Side-chain replacements in a nanobody directed at a DUF4224 domain

The target was a DUF4224 domain-containing protein from Acidobacteriota.

Target sequence: MPSELTEKKWAVLSERGCEARNLTHEDARYLVHKLGGEGRHGLCIVRNEVAERLTGPVVPADAPSVAAR

Starting nanobody (VHH), numbered sequentially along the chain: QVQLQESGGGLVQTGGSLRLSCKASGRTSSILFIAWSRQAPGKQREFVASILVGGSTTYYSGSVKGRFTVSRDNAKETVYLQMNDLKPEDSAVYYCAASGSSYGYDDLEKYDYWGRGTQVTVSS

Modelled complex:
């Protein structure tokens, strides 16, 4: 039986919205660690469906961000 | 400040295989995703496949799923696209692209850095 954690059901959110989605849980944890080391705040891992309800589309890289400034 | 260079394109017969490479250089530590796209003459550029740098998560367009595999060699800072069971409709210029902190599955506007492309031609 496939584990829920190995399926691509996970997204990473930050203070600026959805950073990525459709990740395995292992890769979501990796991304949280990497983004946190780069100074990103408000990081959490949620299900894809939760990310869609909370944040909408994934934000562009290097876009001006009110929260990040 | 990130440069991408594709290689490995060429002429191949229908049913054949080809492996493309995308080498990244410059300030690569900020790259989160590397994607492959393609553009045939007279058509819009389309998403092919992508990979999370440093992880194992991969994404594929429906037209290539099961035939193409994207992978990465961290030591060489190189992403590969293995293309199997090639068809004439796969003929295109293939581009490598990179994104720093966001990802749209098939939204190529989310990718900030682009290579110059490599031609793939699949003959009947």
């Amino acid at each position: 039986m496939p584990s829920e954690l190995t399926e691509k059901k996970w997204a990473v959110l930050s203070e600026r919205g959805c950073e990525a989605r459709n990740l395995t849980h292992e890769d979501a944890r990796y991304l949280v660690h990497k983004l946190g080391g780069e100074g990103r705040h408000g990081l959490c891992i949620v299900r894809n469906e939760v990310a869609e309800r909370l944040t909408g589309p994934v934000v562009p890289a290097d876009a001006p961000s009110v929260a990040a400034r | 400040q990130v440069q991408l260079q594709e290689s490995g394109g060429g002429l191949v017969q229908t049913g054949g295989s080809l492996r493309l490479s995308c080498k990244a250089s410059g300030r690569t530590s900020s790259i989160l995703f590397i994607a492959w796209s393609r553009q045939a003459p007279g058509k819009q550029r389309e998403f092919v496949a992508s990979i999370l740098v440093g992880g194992s998560t991969t994404y594929y367009s429906g037209s290539v799923k099961g035939r193409f595999t994207v992978s990465r060699d961290n030591a060489k800072e190189t992403v590969y696209l293995q293309m199997n069971d090639l068809k004439p409709e796969d003929s295109a210029v293939y581009y490598c692209a990179a994104s720093g902190s966001s990802y749209g599955y098939d939204d190529l506007e989310k990718y900030d850095y682009w290579g110059r492309g490599t031609q793939v031609t699949v003959s009947s």

Nothing was measured in the laboratory: the structures were predicted, and each effect was judged from a computed score for the interface.

The first variant, L32I + G55N, was computed to be unfavorable. In the starting nanobody, L32 of CDR1 lay against L31 and K34 on a target helix, while G55 of CDR2 only grazed target D27 and Y30. Isoleucine branches closer to the backbone than leucine, and asparagine adds a side chain where there was none, so either could have disturbed the fit. The variant could not be placed reliably on the target, and the starting sequence remained the working design.

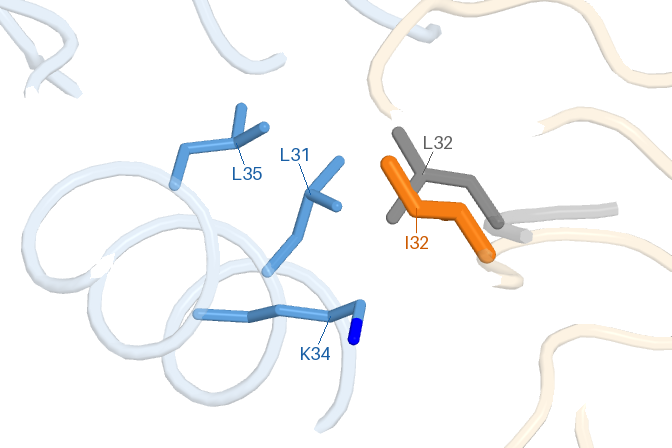
L32I near target L31, K34 and L35, with the old side chain in gray, the new one in orange and target residues in blue. These views use one predicted model apiece and draw its polar contacts as dashes; the text counts only contacts that most of the models share.

With L52G + T57I, the modelled interaction got weaker. Both CDR2 residues had rested on target D27. T57 had also hydrogen-bonded to it through backbone and side chain, and had touched target K8 and L23. Isoleucine lacks the hydroxyl that suits a carboxylate partner, and glycine removes the leucine's contact surface. Both losses are plausible causes, although the new pose was too uncertain to examine.

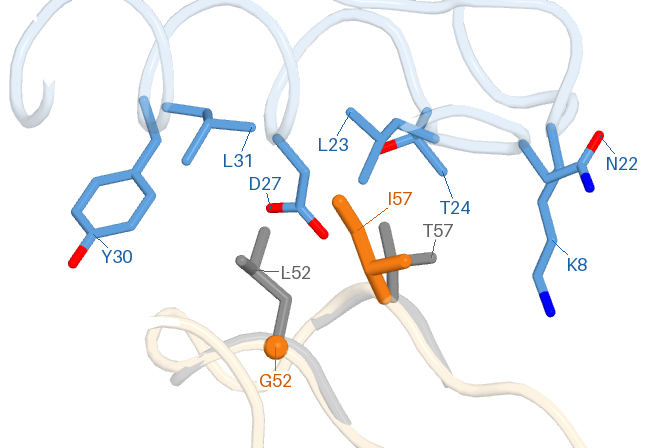
L52G + T57I laid onto the earlier pose, near target K8, L23, D27 and Y30.

F33P + S56T was inferior by the score. F33 in CDR1 had covered target A20, and S56 in CDR2 had made backbone and side-chain hydrogen bonds to target D27. Threonine retains a hydroxyl but adds a methyl group, whereas proline removes the aromatic ring and constrains the backbone. Proline is the more drastic change, but with no dependable structure the two effects could not be separated.

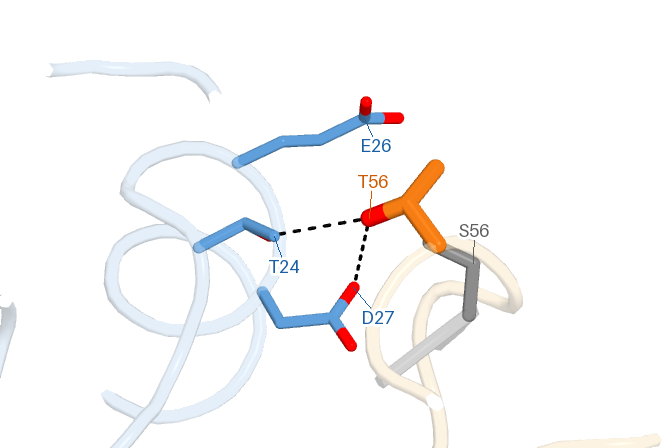
S56T beside target T24, E26 and D27.

S102V + K110G left the score essentially unchanged. In CDR3, S102 had been marginally in touch with target E19 and A61, and K110 had leaned on target P60. The variant's placement was uncertain, but losing the hydroxyl and the long lysine at no net cost suggested that these contacts contributed little. Neither replacement was retained.

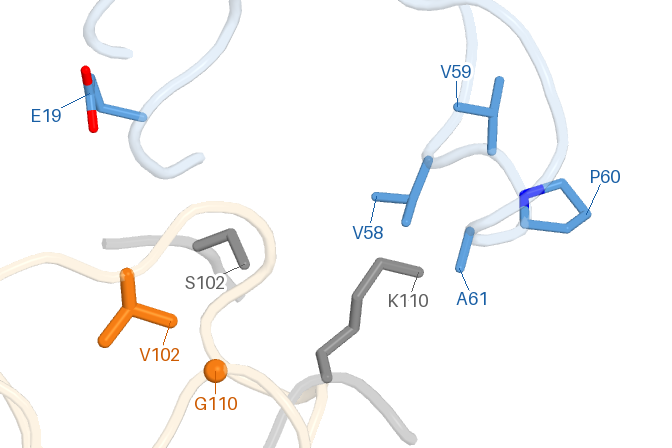
S102V + K110G with target E19, V58, V59, P60 and A61.

L52W + T57K was predicted to destabilize the complex. A lysine near target D27 might in principle form a salt bridge, but it is much longer than the threonine that had bonded there, and tryptophan needs far more room than leucine. Crowding around D27 is a reasonable inference, though no trustworthy pose was available to confirm it.

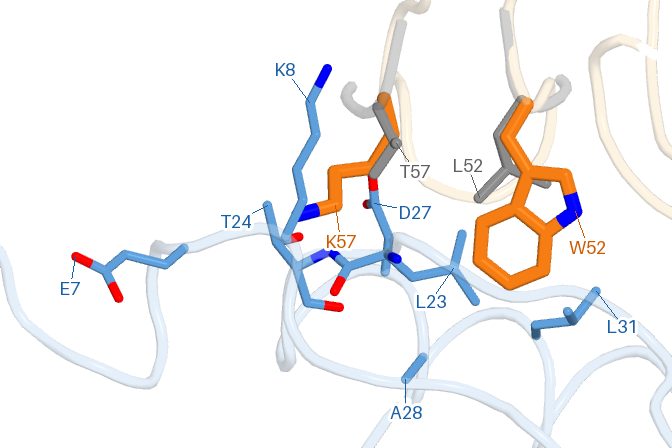
L52W + T57K laid onto the earlier pose, near target K8, L23, D27 and L31.

The pair T57I + K110N was computed to be unfavorable and gave no settled pose. It removed the hydroxyl that bonded to target D27 and shortened the residue lying on target P60. Since K110 had already been replaced without evident penalty, suspicion fell mainly on position 57.

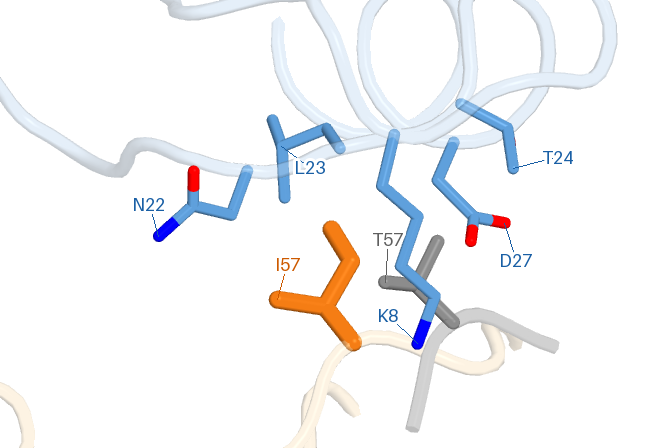
T57I among target K8, N22, L23, T24 and D27.

The modelled interaction weakened with L52H + G54T. A polar ring replaced the leucine next to target D27, and a branched side chain replaced a glycine that skimmed target Y30. Glycine allows backbone angles that threonine disfavors, so the CDR2 turn may have been strained. The new contacts could not be established.

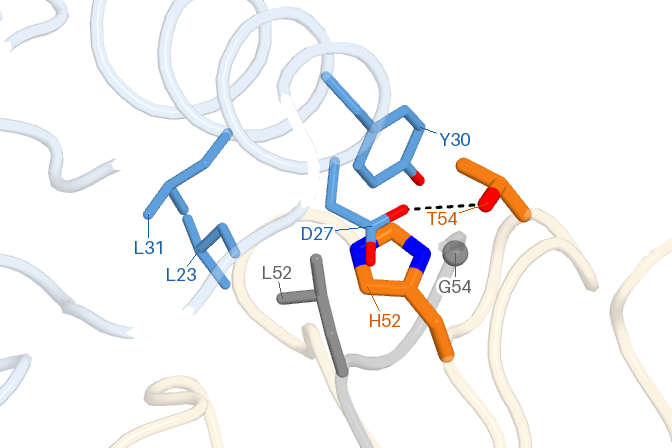
L52H + G54T near target L23, D27, Y30 and L31.

Y103R + K110N was computed to be neutral. Y103 in CDR3 had only brushed target E19, V58 and V59. The arginine lay along target R16 and hydrogen-bonded to its backbone, while the main chain at 103 bonded to that of target E19. Binder S102 also settled against E19. On the other hand, two positive charges were now close together, N110 had no lasting contact, and the nanobody lost the S101 side-chain bond to target R16 and the T57 contact with target K8. Gains and losses may have cancelled, and the working design was unchanged.

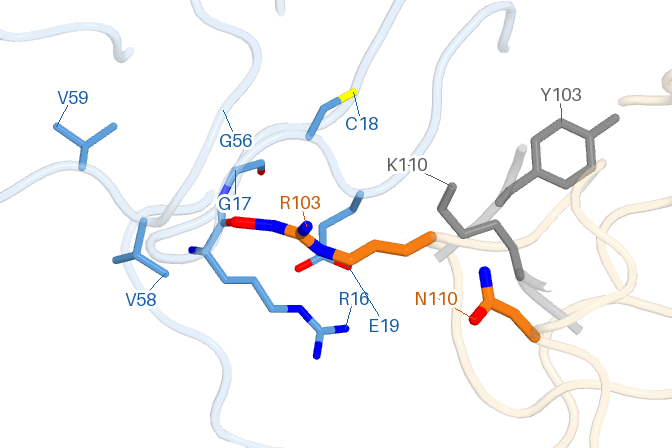
Y103R + K110N with target R16, C18, E19, V58 and V59.

G55Y + S101N proved inferior by the score. It put a large ring in place of the glycine at the edge of target D27 and Y30, and a longer amide in place of the CDR3 serine that hydrogen-bonded to target R16. The pose was unresolved, so strain in CDR2 and poorer bonding to R16 both remained possible.

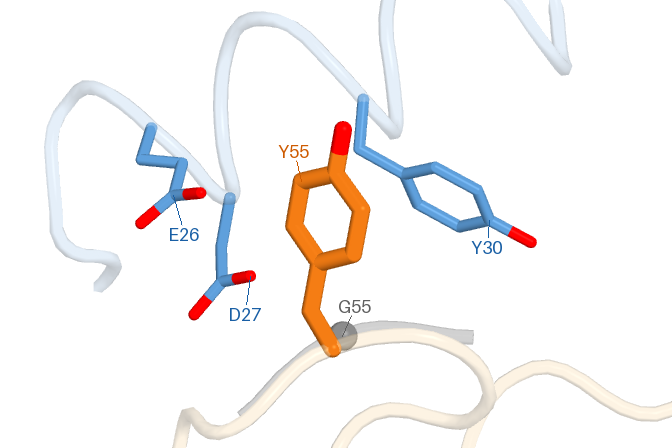
G55Y beside target E26, D27 and Y30.

G54T + T57I was predicted to destabilize the complex, and the nanobody again had no well-defined position. The flexible glycine near target Y30 and the hydroxyl serving target D27 were both gone. T57I had now accompanied a decline with three different partners, which implicated it without testing it alone.

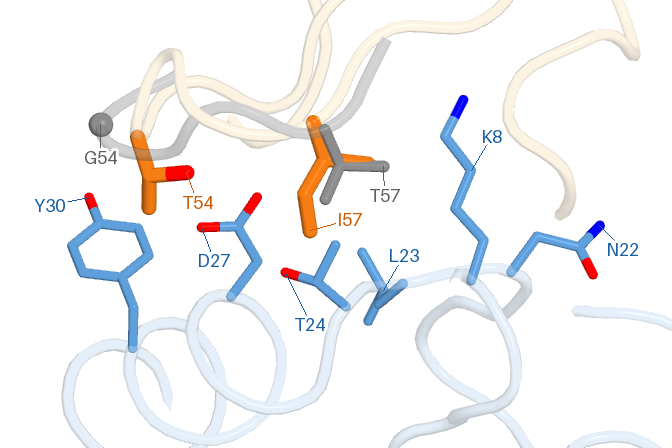
G54T + T57I laid onto the earlier pose, near target K8, L23, D27 and Y30.

K110L + D112E made no appreciable difference to the modelled interaction. Leucine did not keep the lysine's contact with target P60, and neither acid at CDR3 position 112 engaged the target consistently. The S101 side-chain bond to target R16 also disappeared. This end of CDR3 appeared to matter little, and the replacements were not kept.

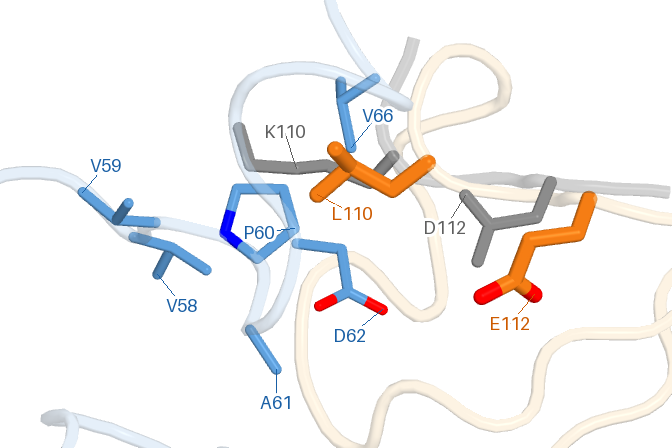
K110L + D112E with target V58, V59, P60, A61, D62 and V66.

S56V + Y113S scored about level with the working design and was not adopted. Y113 in CDR3 had no persistent target contact, but valine at 56 could not supply the serine's side-chain bond to target D27. That hydroxyl may therefore have been dispensable, although an uncertain pose makes the conclusion tentative.

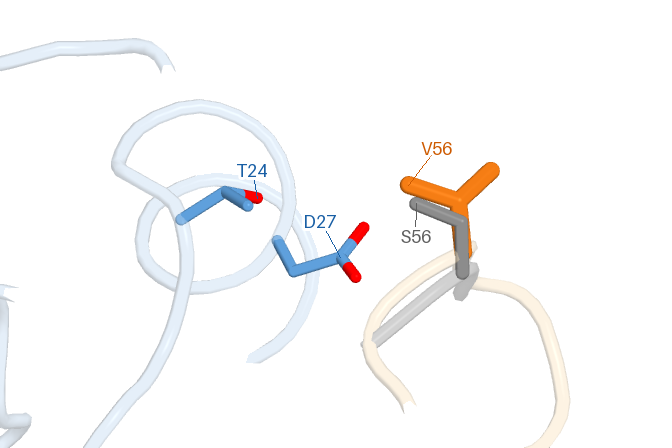
S56V next to target T24 and D27.

L32Y + Y103R was computed to be favorable. Y32 kept the leucine's contacts with target L31 and K34, extended to L35 and E38, and hydrogen-bonded to E38. Tyrosine suits such a helix face, since its ring can cover nonpolar surface while its hydroxyl reaches a carboxylate. R103 lay against target R16 and E19 and bonded to the backbone of R16 and C18, despite the nearby like charge.

Elsewhere, the backbone of binder I31 bonded to target K34 and binder L52 reached target Y30, while F33 left target A20 and S101 lost its bond to R16. Y103R had been neutral alongside K110N, which hinted that Y32 supplied much of the gain. This variant became the working design.

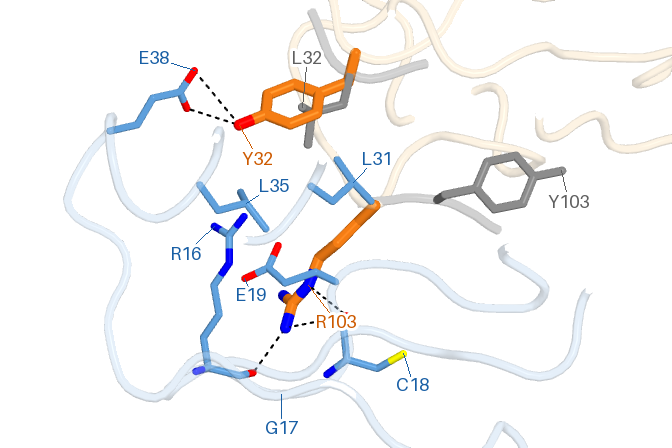
L32Y + Y103R with target R16, C18, E19, L31, L35 and E38.

The modelled interaction grew stronger with I31L + S101D. By then S101 had no stable partner, whereas the aspartate formed a salt bridge with target R16. This pairing probably outweighed its proximity to the acidic target E19 and the loss of the R103 bonds to the backbone of target R16 and C18. Binder L31 in CDR1 simply kept the isoleucine's backbone bond to target K34. The contacts thus pointed to D101, though it was not tested separately, and both replacements were carried forward.

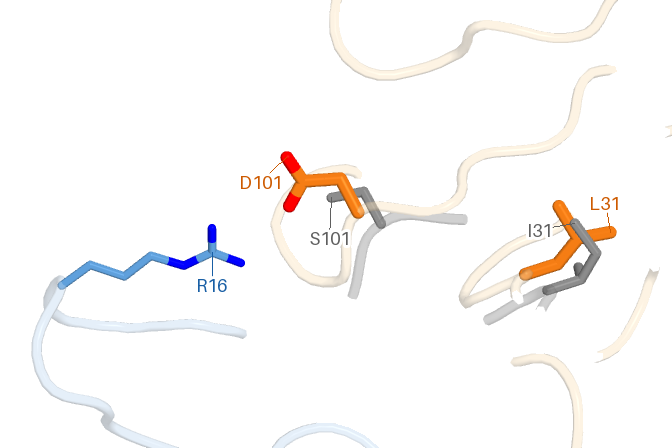
I31L + S101D, with target R16 shown.

G54N + T58P was computed to be strongly unfavorable, and no reliable pose emerged. The backbone of binder T58 had hydrogen-bonded to target K8. Proline lacks an amide hydrogen and restricts the chain, so it may have distorted this segment of CDR2. The simultaneous loss of G54 beside target Y30 could also have contributed.

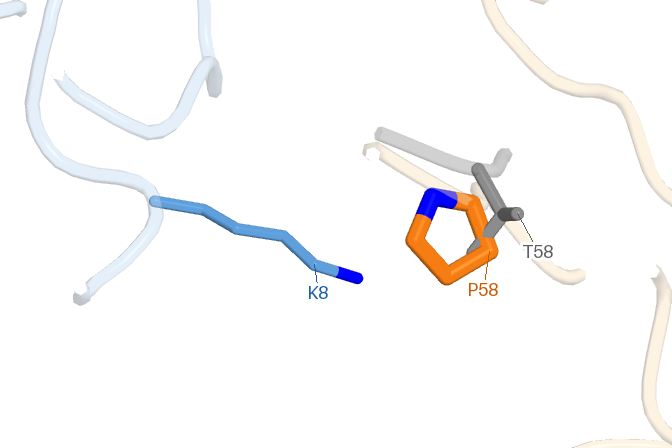
T58P beside target K8.

F33Y + V53L was superior by the score. F33 had no longer held any steady contact, and Y33 made only glancing ones with target A20 and L31. L53 in CDR2 preserved the valine's backbone bond to target Y30, and its neighbor L52 gained contact with target L31. Slightly better seating against the helix is conceivable, but such small changes did not clearly explain the result. Both replacements entered the working design.

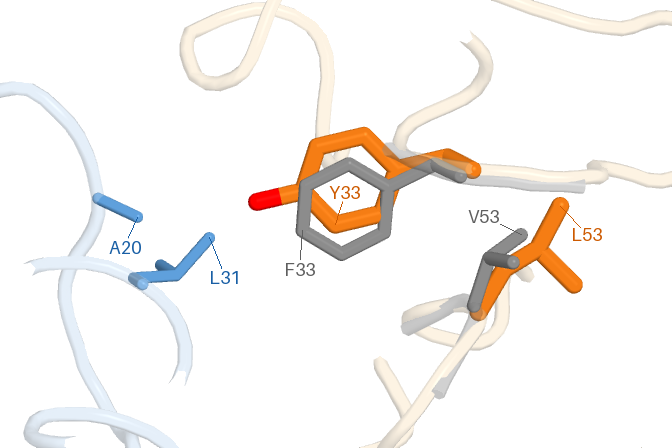
F33Y + V53L with target A20 and L31.

Y32L + L53V, which restored two starting residues, was predicted to destabilize the complex greatly. L32 still touched target L31 and K34, but the contacts with L35 and E38 and the hydrogen bond to E38 were lost. V53 kept the backbone bond to target Y30. Binder L52 withdrew from target L31, which binder S102 now touched. The losses supported an important role for Y32, although the valine may have shared responsibility, and Y32 and L53 were kept.

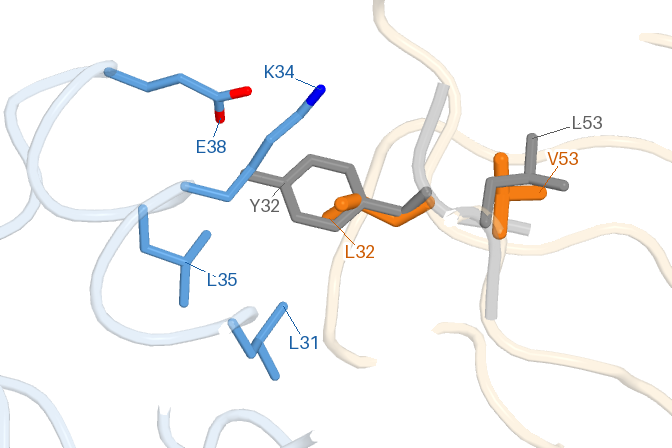
Y32L + L53V with target L31, K34, L35 and E38.

For L31M + L52I, the modelled interaction was about as strong as before. Binder residue 31 now only skirted target K34, whether leucine or methionine. I52 held on to target Y30 but gave up the leucine's contacts with target D27 and L31. A similarly sized aliphatic residue was evidently tolerated at 52, but the variant offered no advantage and was set aside.

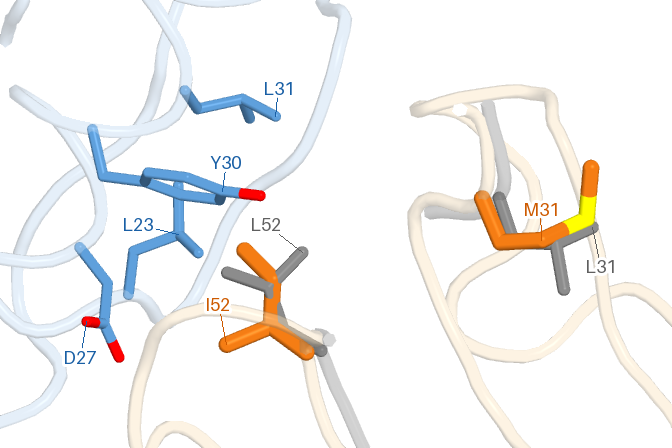
L31M + L52I with target L23, D27, Y30 and L31.

L52W + R103F was far inferior by the score. L52 had fitted against target D27, Y30 and L31, where tryptophan may be too bulky. R103 had lain along target R16 and E19, and phenylalanine would remove the repulsion from R16 but also the flexible, polar side chain next to E19. Without a credible pose, the decline could not be assigned to either replacement.

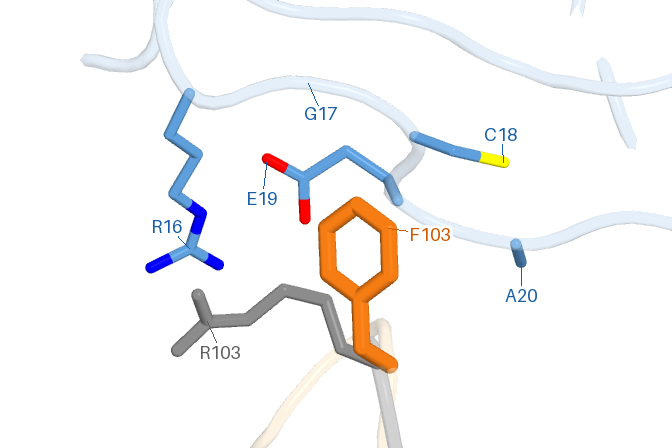
R103F laid onto the earlier pose, near target R16, G17, C18, E19 and A20.

The best design overall carried I31L + L32Y + F33Y + V53L + S101D + Y103R. It was far superior to the starting nanobody by the score, and its interface was predicted with confidence.

Final sequence: QVQLQESGGGLVQTGGSLRLSCKASGRTSSLYYIAWSRQAPGKQREFVASILLGGSTTYYSGSVKGRFTVSRDNAKETVYLQMNDLKPEDSAVYYCAASGDSRGYDDLEKYDYWGRGTQVTVSS

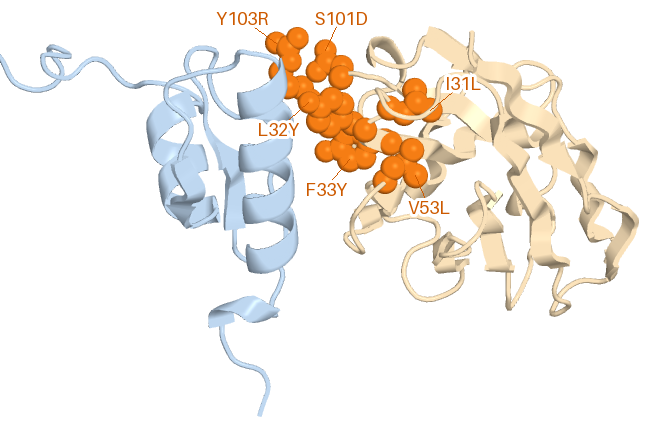
The final complex, with the target in pale blue, the nanobody in pale orange and side chains that differ from the start as orange spheres.

The predictions favor a binder that engages both the target helix running through D27 to E38 and the loop from R16 to L23. On the helix, they favor tyrosine at binder position 32, covering target L31, K34 and L35 and bonding to E38, and a medium-sized aliphatic residue at 52 against target Y30. Threonine at 57 supplies a compact hydroxyl partner for target D27. The backbones of binder S29, L53, S56 and T58 bond to target K34, Y30, D27 and K8, respectively, so loop shape probably matters as much as side-chain chemistry there. Leucine at 53 and tyrosine at 33 were favored as a pair.

On the target loop, the predictions favor aspartate at binder position 101 opposite R16 and accommodate arginine at 103 along R16 and E19. In the final model, binder S102 hydrogen-bonded to target E19, Y105 lay on A20 and R21 and bonded to R21, and Y59 bonded to the R21 backbone. Binder positions 110, 112 and 113 appeared to offer little. With the caution that every replacement was tested in a pair, the predictions argue against glycine or large rings at 52, isoleucine or lysine at 57, a return to leucine at 32, proline at 33 or 58, and replacement of the glycines at 54 and 55.